Researcher: The target is an AP2/ERF domain-containing protein from a marine sediment metagenome: MYPKWRKHTDRRLPYWRLKVGHFIAEVLDETSDGGKYSGCVYLSNNKIGFTVWHTQKAHRTARQAKVAAFLAIRQECQGVLTLTDHMDTRYY

The starting binder is a nanobody: QVQLQESGGGLVQAGGSLRLSCAASGIIIRYNNMAWYRQTPGKQRERIAIIFNNGDTNYVDSVKGRFTISRDDAKNTMYLQMNSLIPEDTAVYYCNLRRSTDDGLETFWGRGTQVTVSS

Computed backbone of the complex, before any changes:
């Protein structure tokens, strides 16, 4: 399957990373509120990732956090498609 | 070189307040996500508050309503206002900064500051 989650091991904060076009999703192995994995989605301009979504409560498994982050990217893309469909010149 | 310096820890009575500061140098905090962690001996470090570069904040339930994370971009400093402190808040508090770029995630930590809440 493409694109693909890649694991990065840090001595203090391991994480998983997925790039989909200009979106970057990261899932961090960290404890918070009884969960272990949190996610964040960024929109990148090739220098800085600007946060567009993040986990509200950490998940028990990395898979749950990855799925949540991926769905967040999909929802961002769906919103743009819906808006541009309304702007499609076929209706004007 | 990136450095994060915590200050403002100390001993406080239950019900009291403290404000922690994390001054950053070598990096501009405006473009990054920053967090406060805390750790007690024998336990893993827990992220208790985070401020994202879009301005959103998030807190663990045990501190929600009592702690407030904030930042002053002009001073390049993050804060944690801790009110209504209880002995269970006793821990070493760490400042954390994360920089996500097309090349990956970089993480930076302060040395920590002790907060002790006496009953």
């Amino acid at each position: 399957m493409y694109p693909k989650w890649r694991k990065h091991t840090d001595r203090r904060l391991p994480y998983w990373r997925l790039k989909v076009g200009h979106f970057i999703a990261e899932v961090l192995d960290e404890t918070s509120d009884g969960g272990k994995y949190s996610g964040c989605v960024y929109l990148s301009n090739n220098k800085i990732g600007f946060t567009v979504w993040h986990t509200q409560k950490a998940h028990r498994t990395a898979r749950q956090a990855k799925v949540a982050a991926f769905l967040a990217i999909r929802q961002e893309c769906q919103g743009v498609l819906t808006l541009t469909d309304h702007m499609d010149t076929r209706y004007y | 070189q990136v450095q994060l310096q915590e200050s403002g820890g100390g001993l406080v009575q239950a019900g009291g307040s403290l404000r922690l500061s994390c001054a950053a140098s070598g990096i501009i905090i405006r473009y990054n996500n920053m967090a406060w962690y805390r750790q007690t001996p024998g336990k893993q470090r827990e992220r208790i508050a985070i401020i994202f570069n879009n301005g959103d904040t998030n807190y663990v339930d045990s501190v929600k309503g009592r702690f407030t994370i904030s930042r002053d971009d002009a001073k390049n400093t993050m804060y944690l206002q801790m009110n209504s402190l209880i002995p269970e808040d006793t821990a070493v508090y760490y400042c954390n900064l994360r920089r996500s770029t097309d090349d990956g995630l970089e993480t930076f930590w302060g040395r920590g500051t002790q907060v002790t809440v006496s009953s």

Where do they meet?

Modeller: On the target's strands and adjoining loops. The nanobody's CDR2 covers target Cys40, Thr51 and His54, CDR3 reaches across target Arg17, Glu26 and Leu28, and the framework meets target Glu30 through Asp33. Numbering is sequential along each chain, with no antibody scheme. The structures and binding outcomes are all predictions, with no measurements behind them.

Researcher: The first round is F52S/S100H/D102L. Binder Phe52 rests on target Cys40, Thr51 and His54, Ser100 hydrogen-bonds to target Glu26 and Gly49, and Asp102 to target Arg17 and Ser44. Worth it?

Modeller: Probably not; binding is predicted to fall sharply. No reliable pose emerges, perhaps because aromatic packing and polar contacts go together. The starting design remains the baseline, the best so far, on which each round builds.

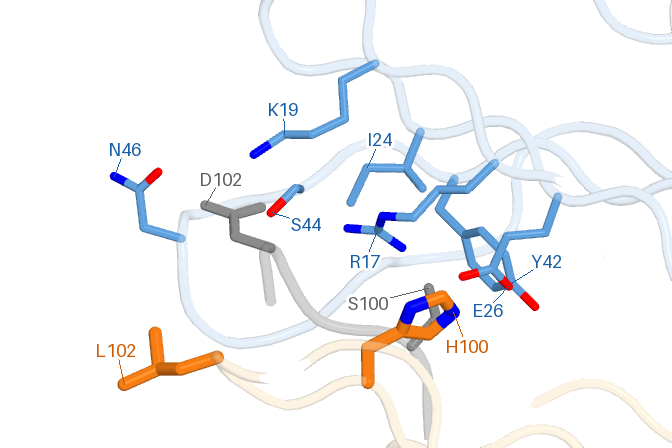
S100H/D102L overlaid on the baseline pose near target Glu26 and Ser44, with old side chains gray, new ones orange and target residues blue. These views use one predicted model apiece and draw its polar contacts as dashes; only those that persist from model to model count as bonds in the text.

Researcher: Binder Asn58 hydrogen-bonds to the backbone of target Thr55 and Gln56. How is binding affected by changing it along with Phe52, in F52Q/N58H?

Modeller: Very negatively, the predictions say. The binder has no clear placement, and glutamine may be a poor stand-in for a flat, nonpolar ring.

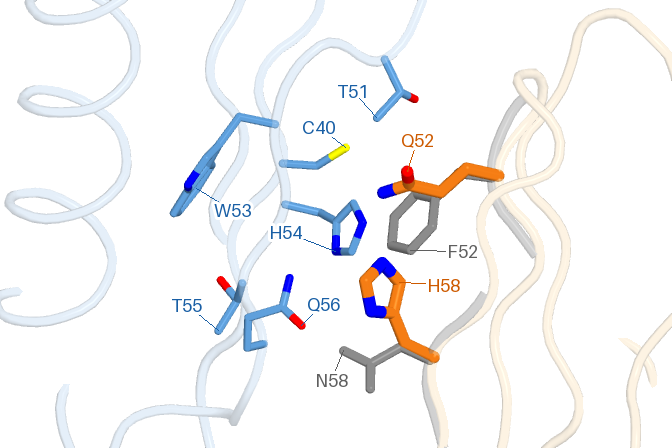
F52Q/N58H overlaid on the baseline pose near target Cys40, His54 and Gln56.

Researcher: What does F52L/D102S do to binding? It replaces that ring and the aspartate bonded to target Ser44.

Modeller: It greatly weakens predicted binding, leaving the pose uncertain. Leucine is still hydrophobic, so shape may matter, though the serine could also be responsible.

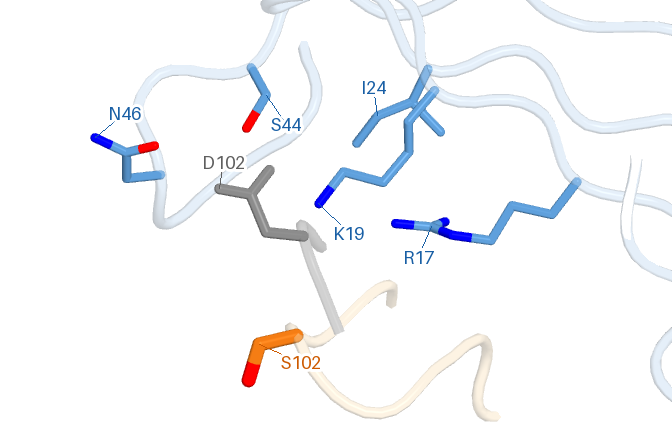
D102S overlaid on the baseline pose near target Arg17, Lys19 and Ser44.

Researcher: I'm deciding whether to order D56L/N58S. Binder Asp56 touches and hydrogen-bonds to target His54, beside the backbone that Asn58 holds. Better or worse than the baseline?

Modeller: Much worse; modelled binding drops and no dependable pose remains. Leucine cannot supply that hydrogen bond, and serine may be too short to replace asparagine.

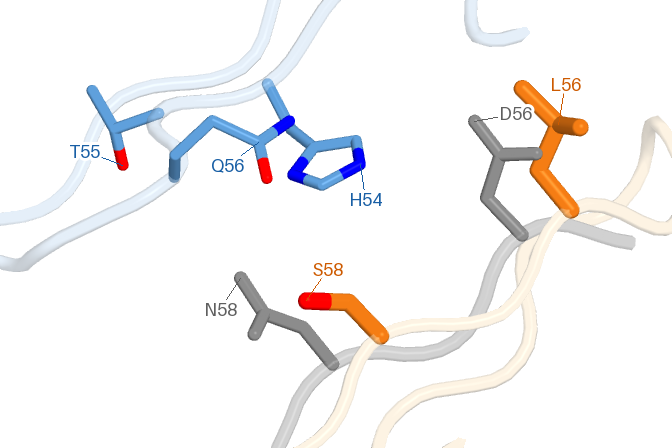
D56L/N58S beside target His54, Thr55 and Gln56.

Researcher: I'm thinking about Y31R/S100G/D102E. Binder Tyr31 leans on target Ile48, and the other two bond to target Glu26 and Ser44. Worthwhile?

Modeller: Probably not; a large loss of binding is predicted. Without a trustworthy structure, I can only suggest that glycine loosens CDR3 while removing a useful hydroxyl.

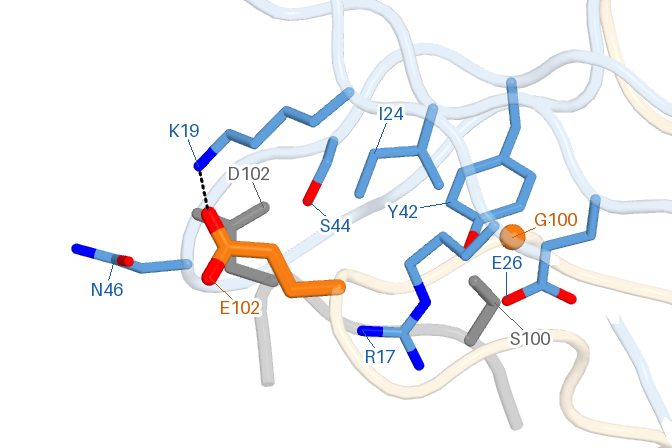
S100G/D102E near target Glu26, Tyr42 and Ser44.

Researcher: F52I/Y59N changes the ring over target Cys40, plus binder Tyr59, which only grazes target Asp33. How is binding affected?

Modeller: Negatively, by a wide predicted margin, with no settled pose. Since Tyr59 makes so little contact, I suspect the loss of Phe52, although the tyrosine could support the nanobody's fold.

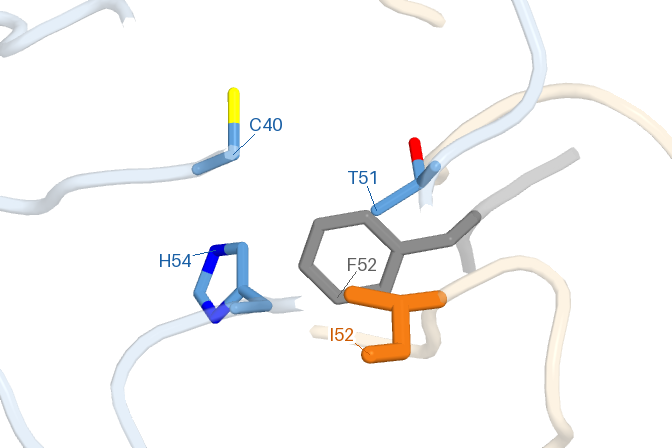
F52I beside target Cys40, Thr51 and His54.

Researcher: What does N58D/D103H do? Binder Asn58 holds the target backbone, while Asp103 just brushes target Arg17.

Modeller: It is expected to weaken binding severely, and the complex is unresolved. Aspartate lacks asparagine's hydrogen-bond donor and adds a charge, which may be costly against that backbone.

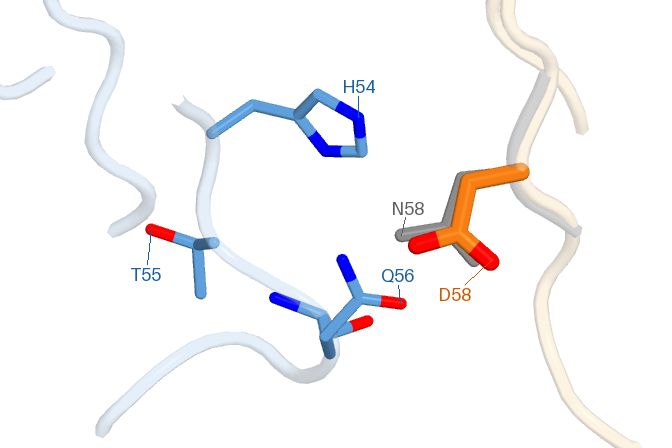
N58D overlaid on the baseline pose near target His54, Thr55 and Gln56.

Researcher: Y31E/N53R/S100R alters the contacts with target Ile48 and Glu26, plus binder Asn53, which bonds to target Gly49 and Thr51. If I order it, should I expect better or worse binding?

Modeller: Far worse, by prediction, with no convincing placement. Long arginines may not fit where short polar residues lie close against the target's strands.

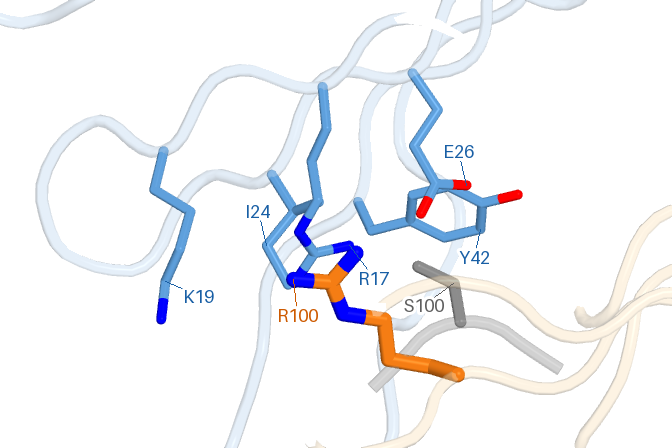
S100R overlaid on the baseline pose near target Arg17, Glu26 and Tyr42.

Researcher: Binder Asn54 lies against target Phe50 and Thr51, and Leu105 against target Tyr15, Glu26 and Leu28. Is N54R/L105Y worth it?

Modeller: Probably not; computed binding falls steeply. The pose is unreliable, but both replacements are larger, so crowding is plausible. The baseline is still the starting design.

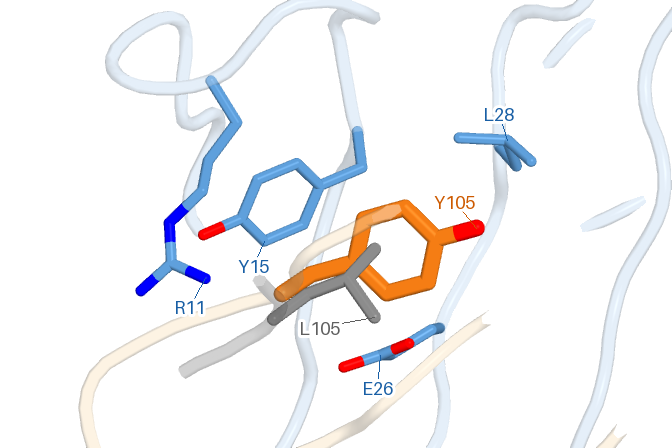
L105Y near target Tyr15, Glu26 and Leu28.

Researcher: Binder Tyr59 grazes target Asp33, and Gly104 skims target Tyr15, Arg17 and Glu26. How is binding affected by Y59H/G104R?

Modeller: Positively, in the predictions, so this becomes the baseline. His59 still grazes target Asp33, and Arg104 only brushes target Tyr15 and Arg17. Binder Ser100 gains a hydrogen bond to target Arg17, while binder Glu46 and Asn58 lose theirs to the backbone of target Asp33 and Thr55. CDR3 may settle differently, but the contacts don't clearly explain the gain.

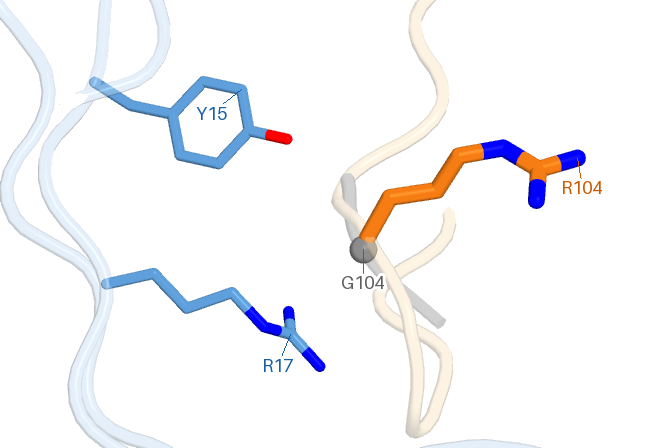
G104R beside target Tyr15 and Arg17.

Researcher: What does F52W/N53H do to binding? Both original residues contact target Thr51.

Modeller: It weakens modelled binding greatly, and no credible pose appears. Aromatic character alone may not suffice at position 52, or histidine may disrupt the hydrogen bonds next door.

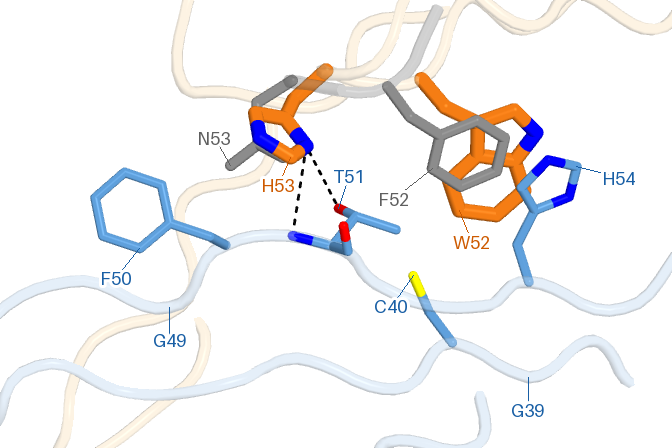
F52W/N53H near target Cys40, Phe50 and Thr51.

Researcher: Binder Arg98 forms a salt bridge with target Glu30 and lies on target Leu13 and Leu28. The backbone of binder Thr101 bonds to target Arg17. Would R98N/T101I be a better or worse order than the baseline?

Modeller: Much worse; predicted binding drops and the placement is unclear. Asparagine has neither arginine's charge nor its reach, which probably contributes.

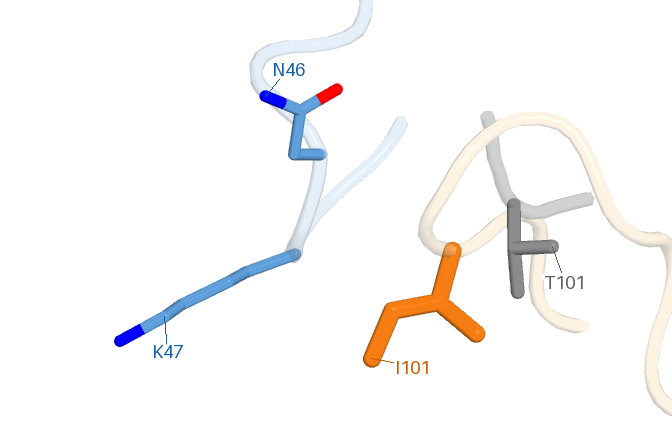
T101I beside target Asn46 and Lys47.

Researcher: I'm considering F52N/T101E, changing the ring on target His54 and the threonine bonded to target Arg17. Worth it?

Modeller: Probably not; binding is expected to fall heavily, with no firm pose. Lost ring packing is again a candidate, though the glutamate's effect can't be separated.

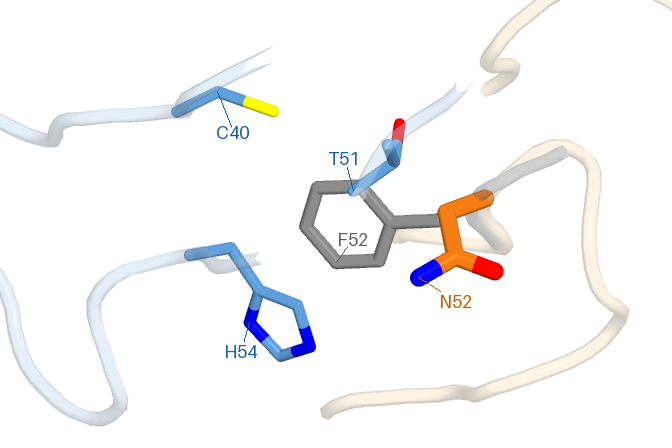
F52N overlaid on the baseline pose near target Cys40, Thr51 and His54.

Researcher: How is binding affected by N54L/R98K/L105I? The original residues engage target Thr51, Glu30 and Tyr15, respectively.

Modeller: Very negatively, as computed, and the pose is doubtful. Lysine keeps the charge and isoleucine the hydrophobicity, so either precise geometry matters or losing the polar Asn54 may be the problem.

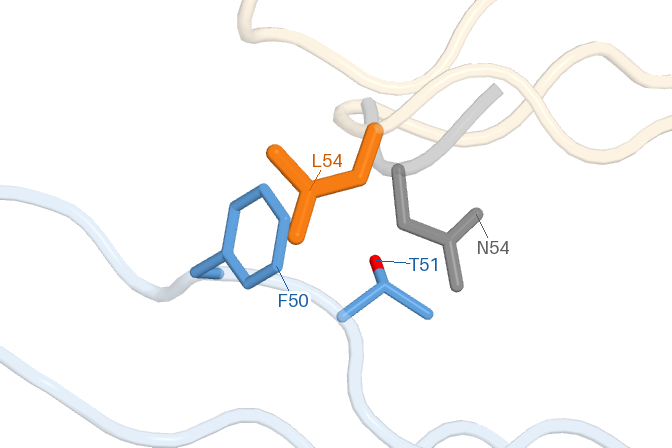
N54L overlaid on the baseline pose near target Phe50 and Thr51.

Researcher: Binder Asp103 and Arg104 lightly touch target Arg17, and the latter also target Tyr15. What does D103E/R104K do?

Modeller: It strengthens predicted binding, and both substitutions join the baseline. They remain peripheral, with Glu103 also skimming target His8 and Lys104 target Glu26. Binder Arg99 now rests on target Ile48, and binder Asp102 trades a salt bridge with target Lys19 for a hydrogen bond from its own backbone. With both charges conserved, a loop adjustment may be responsible.

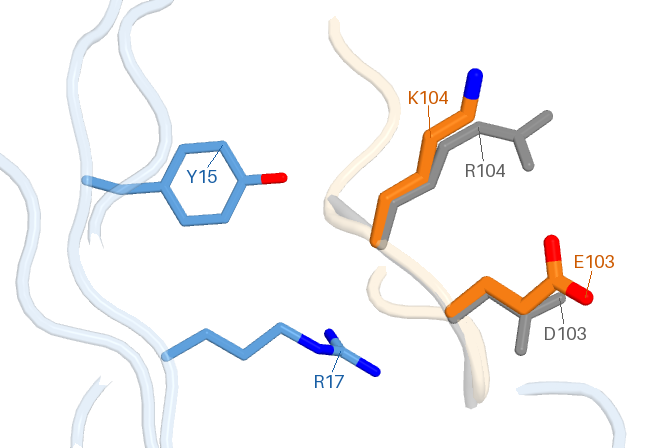
D103E/R104K beside target Tyr15 and Arg17.

Researcher: I might order N58H/S100W/E103D. Binder Asn58 now bonds to target Gln56, Ser100 to target Arg17, Glu26 and Gly49, and Glu103 grazes target His8 and Arg17. Better or worse?

Modeller: Far worse in predicted binding, with no reliable arrangement. Tryptophan may overfill the serine's polar niche, although any of the three could contribute.

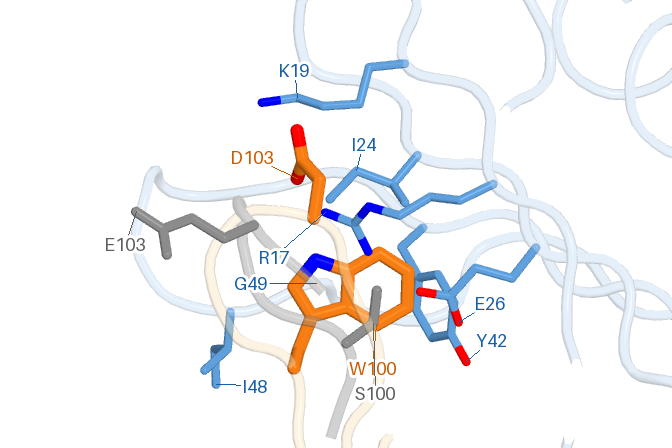
S100W/E103D overlaid on the baseline pose near target Arg17, Glu26 and Tyr42.

Researcher: Binder Asp102 bonds to target Arg17, Lys19 and Ser44 and touches target Asn46. Binder Thr107 scarcely reaches target Asp10 and Leu13. Is D102Y/T107R worth it?

Modeller: Probably not; a steep fall in binding is predicted. Losing the aspartate's bond to target Ser44 may cost something, but without a dependable pose the cause is unclear.

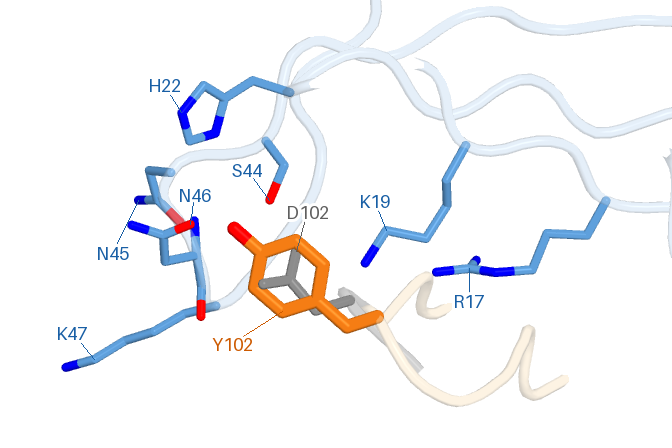
D102Y overlaid on the baseline pose near target Lys19, Ser44 and Asn45.

Researcher: R30S/D102Y replaces that same aspartate along with binder Arg30, which has no lasting target contact. How is binding affected?

Modeller: Negatively, the predictions say, so the baseline stays. Ser30 makes no steady contact either. Tyr102 keeps its backbone bonds, adds one to target Asn45 and lies against target Lys19, Ile24, Ser44 and Asn45. However, binder Val60, Arg99 and Trp109 lose their packing against target Ser32, Ile48 and Arg12, which may outweigh the gains.

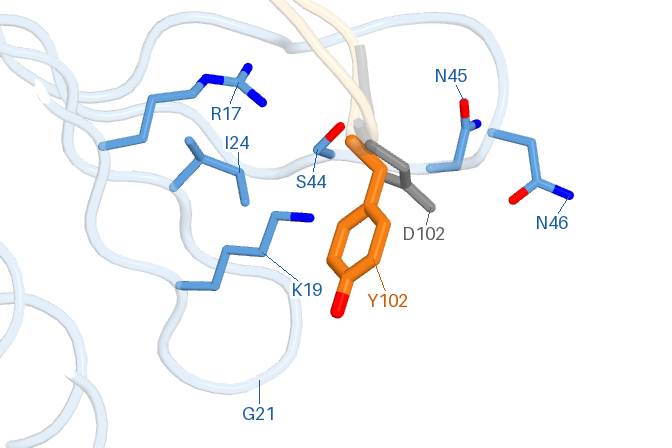
D102Y among target Lys19, Ile24, Ser44 and Asn45.

Researcher: What does N58L/D102Y/T107R do? Binder Asn58 holds the backbone of target Gln56, Asp102 bonds to target Ser44, and Thr107 grazes target Asp10.

Modeller: It strengthens predicted binding and becomes the baseline. Leu58 nestles against target His54 and Gln56. Tyr102 lies on target Lys19, Ile24 and Asn45, while Arg107 forms a salt bridge with target Asp10 and touches target Leu28. Some contacts go, including binder Leu105's backbone bond to target Tyr15.

D102Y/T107R alone fares far worse on the same baseline, so N58L makes the difference in this combination. Nonpolar packing probably suits that spot better than asparagine's hydrogen bond.

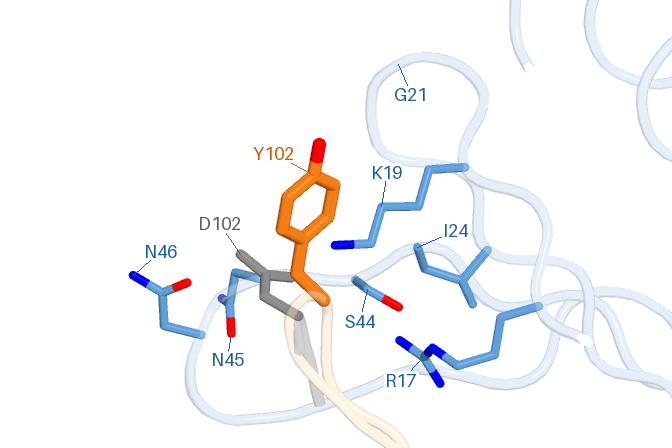
D102Y near target Arg17, Lys19, Ile24 and Asn45.

Researcher: Which design is best overall?

Modeller: That one, carrying N58L/Y59H/D102Y/D103E/G104K/T107R relative to the start. It has a confidently modelled interface and is predicted to bind far better than the starting nanobody: QVQLQESGGGLVQAGGSLRLSCAASGIIIRYNNMAWYRQTPGKQRERIAIIFNNGDTLHVDSVKGRFTISRDDAKNTMYLQMNSLIPEDTAVYYCNLRRSTYEKLERFWGRGTQVTVSS

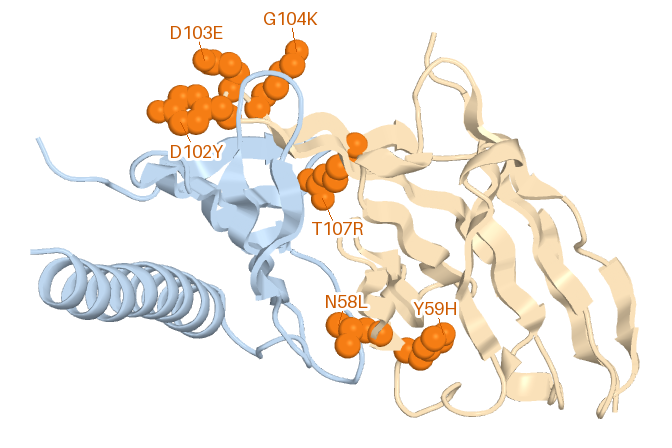
The final complex, with the target pale blue, the binder pale orange and side chains that differ from the start as orange spheres.

Researcher: So what does this target want from a binder?

Modeller: The predictions favor keeping binder Phe52 over target Cys40, Thr51 and His54, supported by the binder's short polar Asn33, Asn53, Asn54 and Asp56. They favor binder Arg47 and Arg98 paired with target Glu30, a small hydroxyl at position 100 for target Arg17 and Glu26, and Leu105 against target Tyr15 and Leu28.

Around that core, they favor leucine at binder position 58 together with tyrosine at 102 and an arginine at 107 facing target Asp10. The lightly touching positions suit histidine at 59, glutamate at 103 and a positive side chain at 104.

They argue against replacing Phe52, putting bulk at 53, 54 or 100, shortening Arg98, or adding Tyr102 without Leu58. Every round combines substitutions, so most of these single-position preferences remain inferences.